The target is acylphosphatase from Weissella.

Target sequence: MTIQAIQVQVTGRVQGVGFRYFVKLEAKRLGLVGSATNQADGSVLALAQGEETVLADFIDFLTHRQPAPYGRVDAVQQKIVAVNPQLTRFETH

Starting binder: SSSSSSRAALRRLRIELEEFKRDYREDGFDFEEFERDFEDMFAGYREHFGSDPEFQRIFRRFERFLRRVRRAQ

Backbone model:
């Protein structure tokens, strides 16, 4: 089991539509810790940390499952970042 | 009254609110984050159904719940 951390930039109609909450709900179901944060440019920045194959499921969710019923994900851009062992929950900001 | 699509959407909202209410007492509860999540979730529904009387009733009932949670902090 390999713990990784990814940062995910999500663009589209993703603010003011419940996107951060629905992302948090799925992240918790998957056992991930991290955060989903609204950015000034209208995007959402997600930090997700957990088992490598579960992170792949999380990316599939963001890319294909349209987390918010009145939102729309246009693009998902990910990168590997440093693991933070202090993270214990998934938050919204 | 609303179309069948509108009724299904508001039924989905009721279900999501019941799940939301069950989750607020999880470990690491933060009322400010909870309130933000509520506003985020409702914003899309408000945009689409804000004038619908059923939506207004759902919203007001949930606001009463939020006030009870806030007082318990």
């Amino acid at each position: 089991m390999t713990i990784q951390a990814i940062q995910v930039q999500v663009t589209g109609r993703v603010q003011g539509v419940g996107f951060r909450y629905f992302v948090k709900l799925e992240a918790k179901r998957l056992g991930l810790v991290g955060s989903a944060t609204n950015q000034a440019d209208g995007s959402v920045l997600a930090l997700a940390q957990g088992e490598e194959t579960v992170l792949a499921d999380f990316i599939d969710f963001l890319t294909h499952r349209q987390p918010a019923p009145y939102g729309r994900v246009d693009a998902v851009q990910q990168k590997i970042v440093a693991v933070n062992p202090q993270l214990t929950r998934f938050e919204t900001h | 009254s609303s179309s069948s699509s509108s009724r299904a959407a508001l039924r989905r909202l009721r279900i999501e609110l019941e799940e939301f209410k069950r989750d607020y007492r999880e470990d690491g509860f933060d009322f400010e984050e909870f309130e933000r999540d509520f506003e985020d979730m409702f914003a899309g529904y408000r945009e689409h159904f804000g004038s619908d009387p059923e939506f207004q009733r759902i919203f007001r009932r949930f606001e009463r719940f939020l006030r009870r949670v806030r007082r318990a902090q």

All structures and effects on binding described here are computer predictions, not measurements.

## Trial 1: R36A+D37S

R36A+D37S, in the binder's second helix, is predicted to be severely damaging, leaving no reliable binding pose. R36 had hydrogen-bonded to the backbone of target T92 and touched H93, while D37 met target Y21, K24 and T92. The shorter side chains probably cannot reach these partners, and the starting design stays.

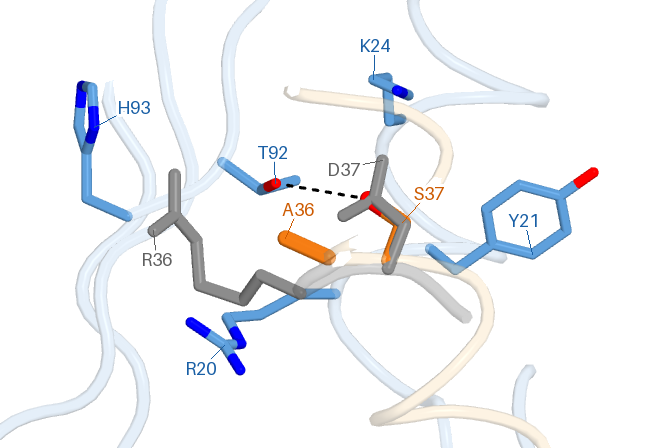
R36A+D37S near target R20, Y21, K24, T92 and H93, with old side chains in gray, new ones in orange and target residues in blue. Throughout, dashed lines are the polar contacts of just the one model drawn; the text follows the consensus of the predictions, so the two can differ.

## Trial 2: D37N

D37N is predicted to improve binding and is carried forward. Asparagine keeps aspartate's shape, its contact with target Y21 and its hydrogen bond to target T92, but gives up the salt bridge to target K24. The contacts do not explain the gain, though a neutral group may be easier to bury beside an aromatic ring.

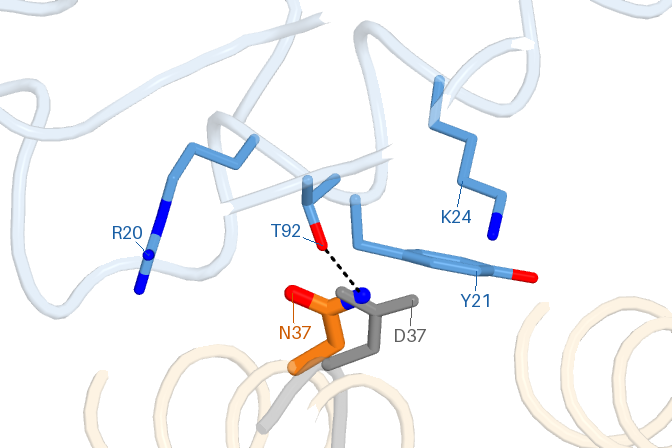
D37N near target R20, Y21, K24 and T92.

## Trial 3: E33F+N37L

E33F+N37L is expected to be a far weaker binder than the best design so far, with no dependable pose. Both second-helix residues had hydrogen-bonded to target T92, and E33 also paired with target K24. Hydrophobic side chains can do neither, which likely explains the loss.

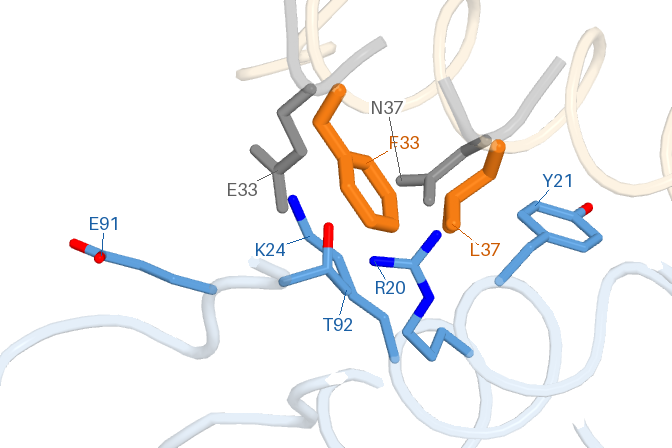
E33F+N37L near target Y21, K24, E91 and T92.

## Trial 4: N37Q+M41F

N37Q+M41F is predicted to impair binding sharply, and its placement is uncertain. Glutamine lengthens the side chain that hydrogen-bonded to target T92, while phenylalanine puts a rigid ring where flexible methionine touched target F22. Either could crowd the interface.

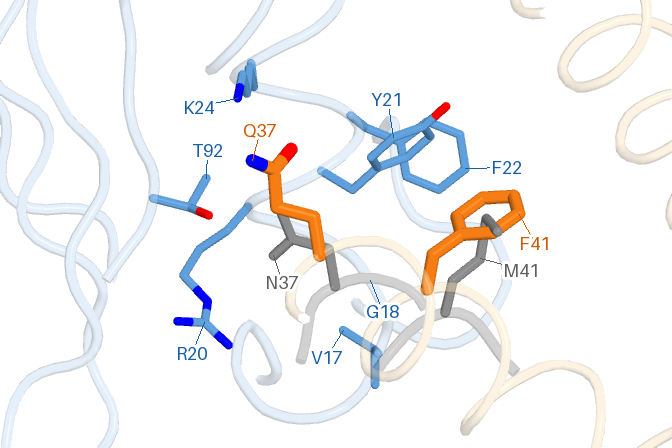
N37Q+M41F near target Y21, F22 and T92.

## Trial 5: E19L+M41I

E19L+M41I is predicted to bind more tightly and becomes the best design so far. In the first helix, E19 lay against target L25, whereas leucine only grazes L25 and Y21. Binder position 41 switches from target F22 to Y21. Elsewhere, binder F49 gains contact with target Y70, and binder N37 sits less closely against target T92. Removing a charge beside hydrophobic residues may help, but the two changes cannot be separated.

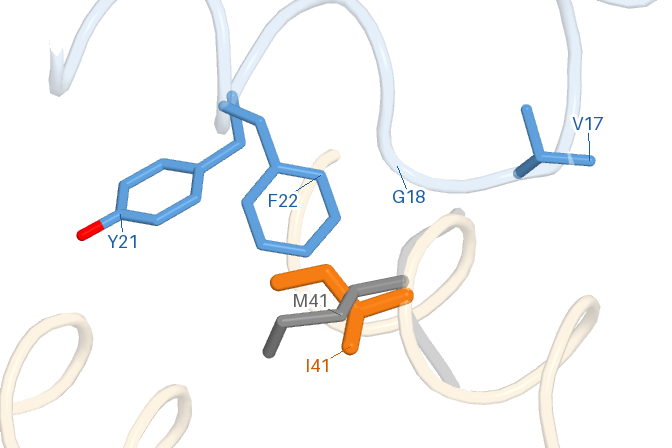
M41I near target V17, G18, Y21 and F22.

## Trial 6: E33L+I41Y

E33L+I41Y is predicted to diminish binding greatly, and no convincing complex forms. Leucine cannot reproduce E33's bonds to target K24 and T92, and tyrosine may be too bulky for I41's place against target Y21.

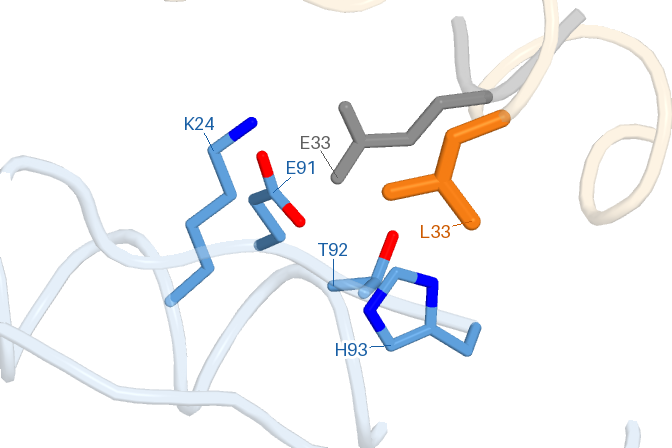
E33L laid onto the earlier design's pose, near target K24, E91, T92 and H93.

## Trial 7: D40I

D40I alone is predicted to be highly damaging, with no trustworthy pose. In the second helix, D40 touched target G16, made a backbone-to-backbone hydrogen bond with target G18 and formed a salt bridge with target R20. Isoleucine removes the charge, and its branching may hinder the close approach to this loop.

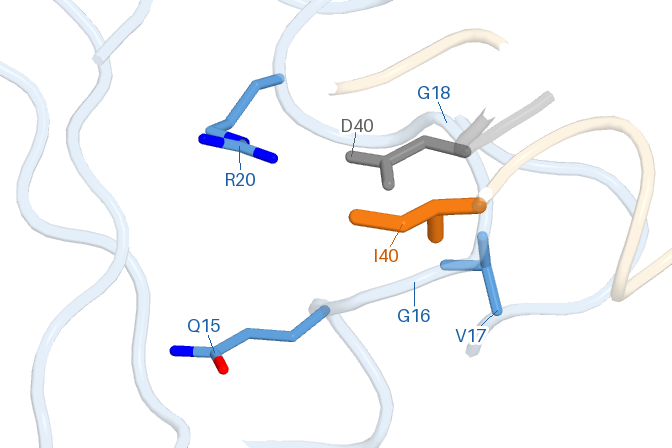
D40I laid onto the earlier design's pose, near target G16, V17, G18 and R20.

## Trial 8: E16V+F20L

E16V+F20L, in the first helix, is predicted to boost binding, and both changes are kept. E16 touched target F22, and valine touches both F22 and Y21. Leucine preserves F20's side-chain contact and backbone hydrogen bond with target Y21. Binder L19 and D23 gain hydrogen bonds to that tyrosine, the former through its backbone, and L19 settles against target L25, although binder D40 loses touch with target G16. Compact hydrophobic side chains seem to let this helix nestle around the target's aromatic pair.

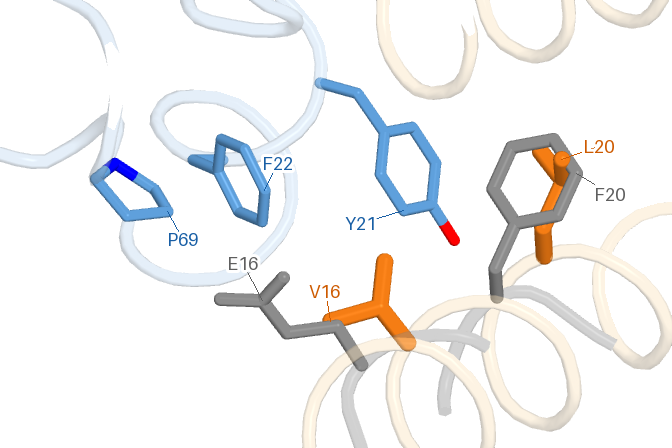
E16V+F20L near target Y21, F22 and P69.

## Trial 9: D40Q

D40Q is expected to be a much weaker binder, with no well-defined pose. Glutamine is polar, but it is longer than aspartate and cannot form the salt bridge to target R20. Together with D40I, this suggests that the site beside target G18 needs a short, acidic side chain.

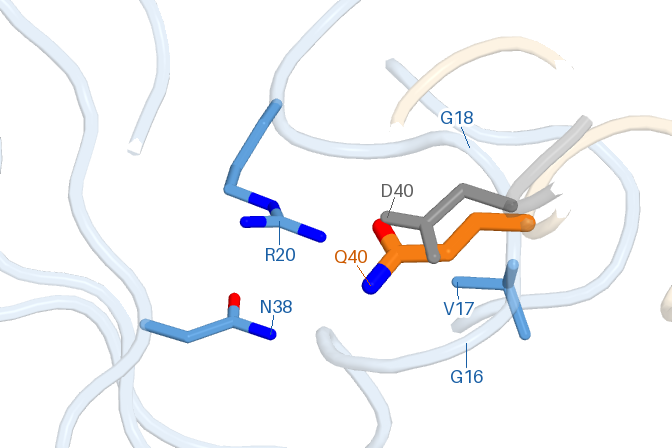
D40Q laid onto the earlier design's pose, near target G16, G18 and R20.

## Trial 10: D23V

D23V is predicted to bind far more weakly and cannot be placed reliably. From the first helix, D23 hydrogen-bonded to target Y21 and paired with target K28. Valine's side chain offers neither interaction, so this position appears to need its polar chemistry.

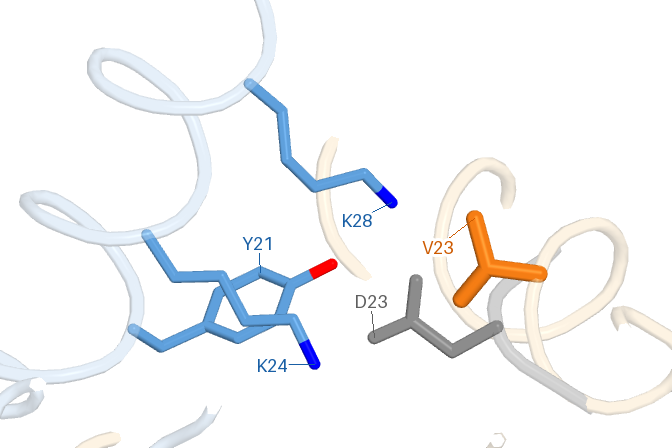
D23V laid onto the earlier design's pose, near target Y21, K24 and K28.

## Trial 11: G44A+F49Y+F59E

G44A+F49Y+F59E is predicted to impair binding and is dropped. In the second helix, A44 presses against target V17 and Y70, which glycine only brushed, and Y49 turns a faint contact with target Y70 into a hydrogen bond. However, binder D40 loses its backbone bond to target G18, perhaps because the added methyl group holds the helix away. F59E, in the third helix, has no stable target contact and might instead disturb the binder's fold.

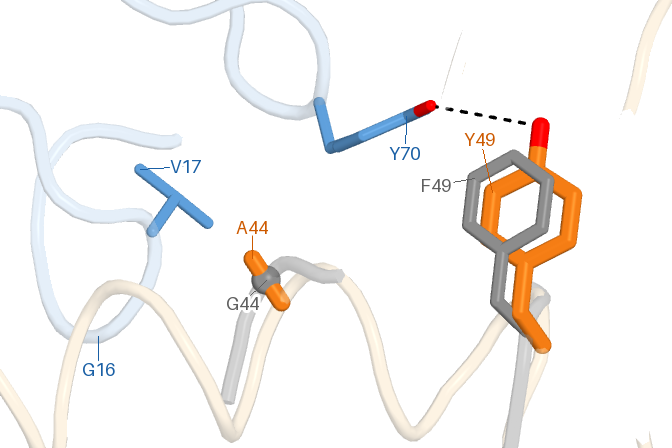
G44A+F49Y near target G16, V17 and Y70.

## Trial 12: E26K+F49G

E26K+F49G is predicted to bind more weakly and is not kept. The first-helix charge reversal removes a salt bridge to target K28, while position 49 remains marginal at target Y70. Binder A9 gains contact with target P69 and Y70, and binder R12 with target F22. Meanwhile, binder V16 leaves target F22, and L19 and L20 lose their backbone bonds to target Y21, suggesting that the helix shifts unfavorably.

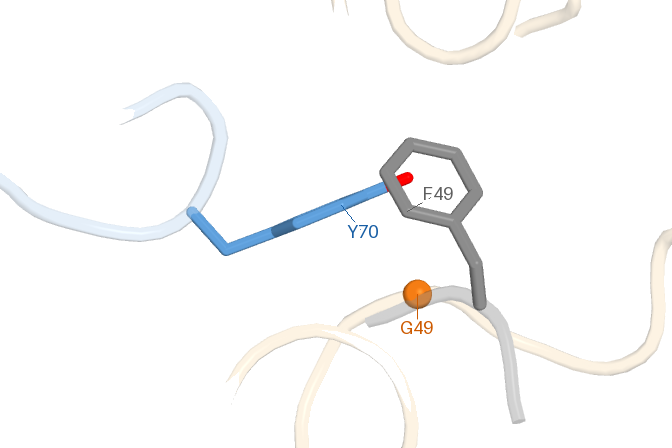
F49G near target Y70, with the old binder laid onto the new pose.

## Trial 13: V16I+D27I+I41S

V16I+D27I+I41S is predicted to be very damaging, leaving the pose unresolved. V16 lay against target Y21 and F22, I41 against Y21, and loop residue D27 only skimmed target R89. Serine probably leaves the tyrosine poorly covered, though any of the three changes could contribute.

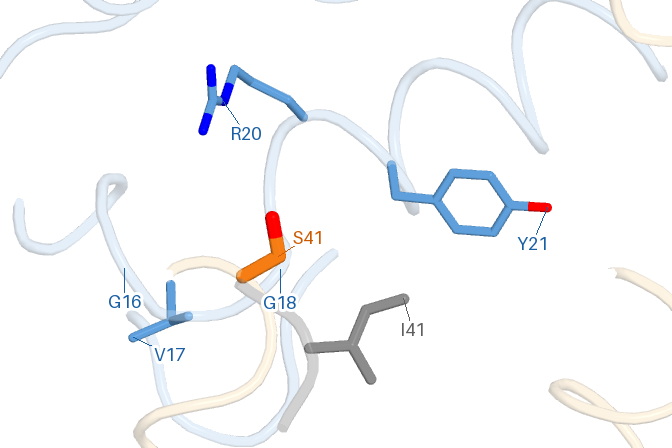
I41S laid onto the earlier design's pose, near target V17, G18 and Y21.

## Trial 14: R36K+G44R

R36K+G44R is predicted to diminish binding steeply, with no credible pose. Lysine keeps the charge but lacks the guanidinium group of R36, which met target T92 and H93. Arginine at position 44 probably cannot fit where glycine lay close to target G16, V17 and Y70.

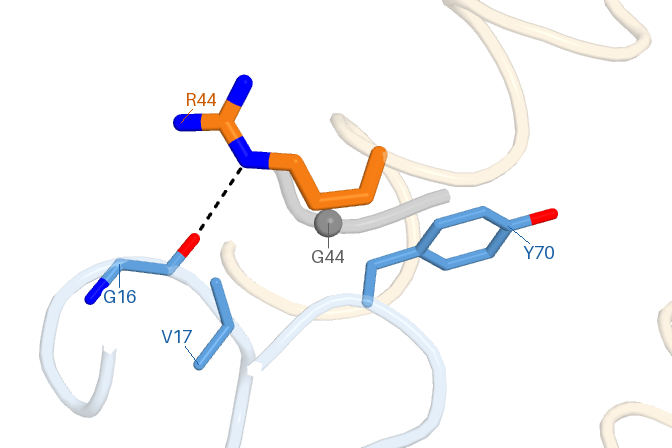
G44R near target G16, V17 and Y70.

## Trial 15: D27Y+E47Q

D27Y+E47Q is expected to be a weaker binder and is set aside. Tyrosine turns a glancing contact with target R89 into a close one, with a backbone hydrogen bond, and binder D23 moves against target Y21. In the second helix, Q47 loses E47's salt bridge to target R13. Both changes remove negative charge facing a basic surface, which may outweigh the new contacts.

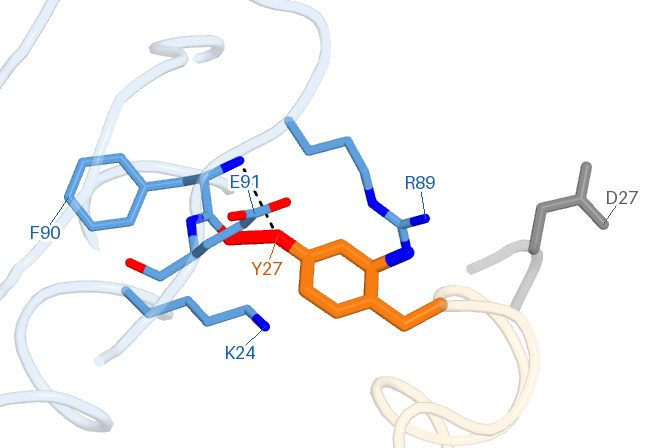
D27Y near target K24, R89 and E91, with the old binder laid onto the new pose.

## Trial 16: R36K+E47F

R36K+E47F is predicted to impair binding and is discarded. Neither new residue holds a lasting contact, so R36's links to target T92 and H93 and E47's bridge to target R13 disappear. Arginine may earn its place despite the like charge of nearby target R20. The milder loss here also points to G44R as a major problem in trial 14.

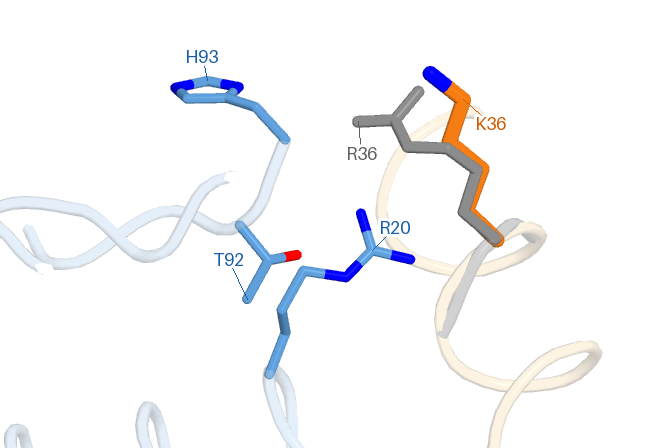
R36K near target R20, T92 and H93.

## Trial 17: A9Y+E26R+N37Q

A9Y+E26R+N37Q is predicted to bind much more weakly, with no settled pose. Tyrosine adds bulk where first-helix A9 grazed target Y70, and arginine puts a like charge where E26 paired with target K28. Glutamine again lengthens position 37, beside target Y21 and T92. Both N37Q variants fare badly, but neither isolates that change.

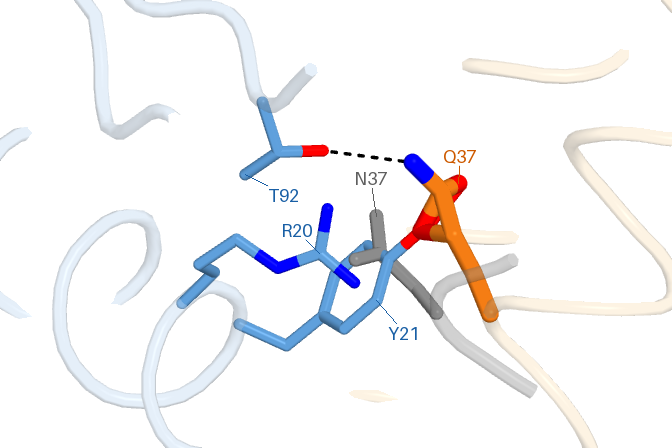
N37Q near target R20, Y21 and T92.

## Trial 18: F29M+E47Q+V69A

F29M+E47Q+V69A is predicted to be advantageous and is carried forward. Loop residue F29 had no persistent target contact, whereas flexible methionine reaches target Y21 and K24. Binder D23 draws closer to target Y21, and binder D27 takes over the salt bridge to target K28 from E26. Q47 again gives up target R13, so that bridge appears dispensable, and third-helix position 69 stays off the interface. M29 is a plausible source of the gain, but is not tested alone.

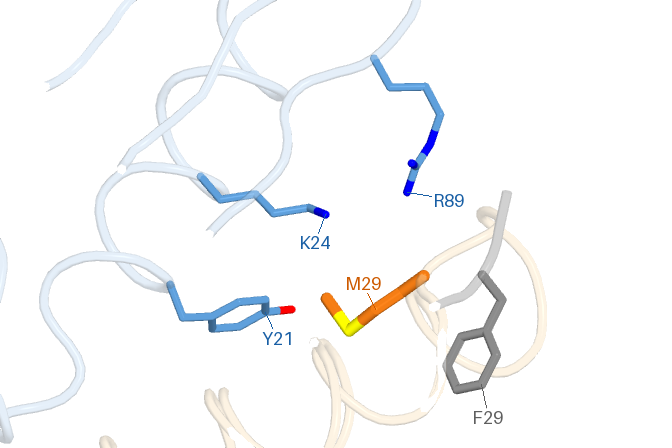
F29M near target Y21, K24 and R89.

## What the predictions favor

The best design overall carries E16V+E19L+F20L+F29M+D37N+M41I+E47Q+V69A. It has a confidently modelled interface and is predicted to bind far more tightly than the starting design.

Final binder: SSSSSSRAALRRLRIVLELLKRDYREDGMDFEEFERNFEDIFAGYRQHFGSDPEFQRIFRRFERFLRRARRAQ

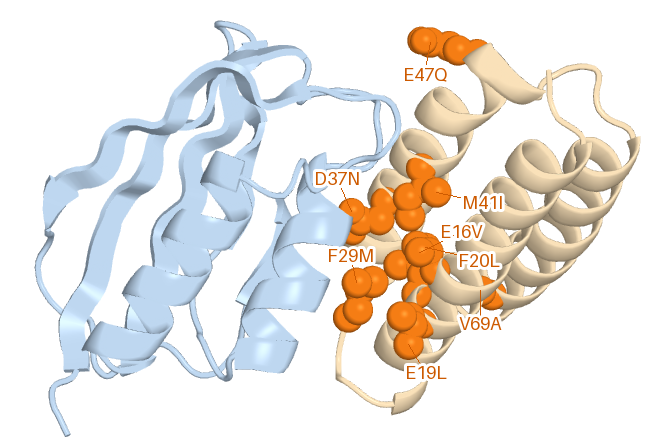
The final complex, with the target in pale blue, the binder in pale orange and side chains that differ from the start as orange spheres.

The predictions favor surrounding target Y21 and its neighbors F22 and L25 with moderately sized hydrophobic side chains, here binder V16, L19, L20, M29 and I41. Binder Y45, H48 and F49 supply rings against target Y70.

Around this patch, they favor specific polar partners: binder D23 for target Y21 and K28, D27 for target K28, E33 for target K24 and T92, and D40 for target R20 and the G18 backbone. Target T92 also appears to suit the binder's arginine at 36 and short, neutral asparagine at 37.

Avoid replacing binder D23 with valine or D40 with isoleucine or glutamine, each of which is predicted to be severely damaging on its own. Combined changes also argue, less directly, against hydrophobic residues at binder position 33, positive charge at 26, longer side chains at 37, aromatic or very small ones at 41, and anything larger than glycine at 44.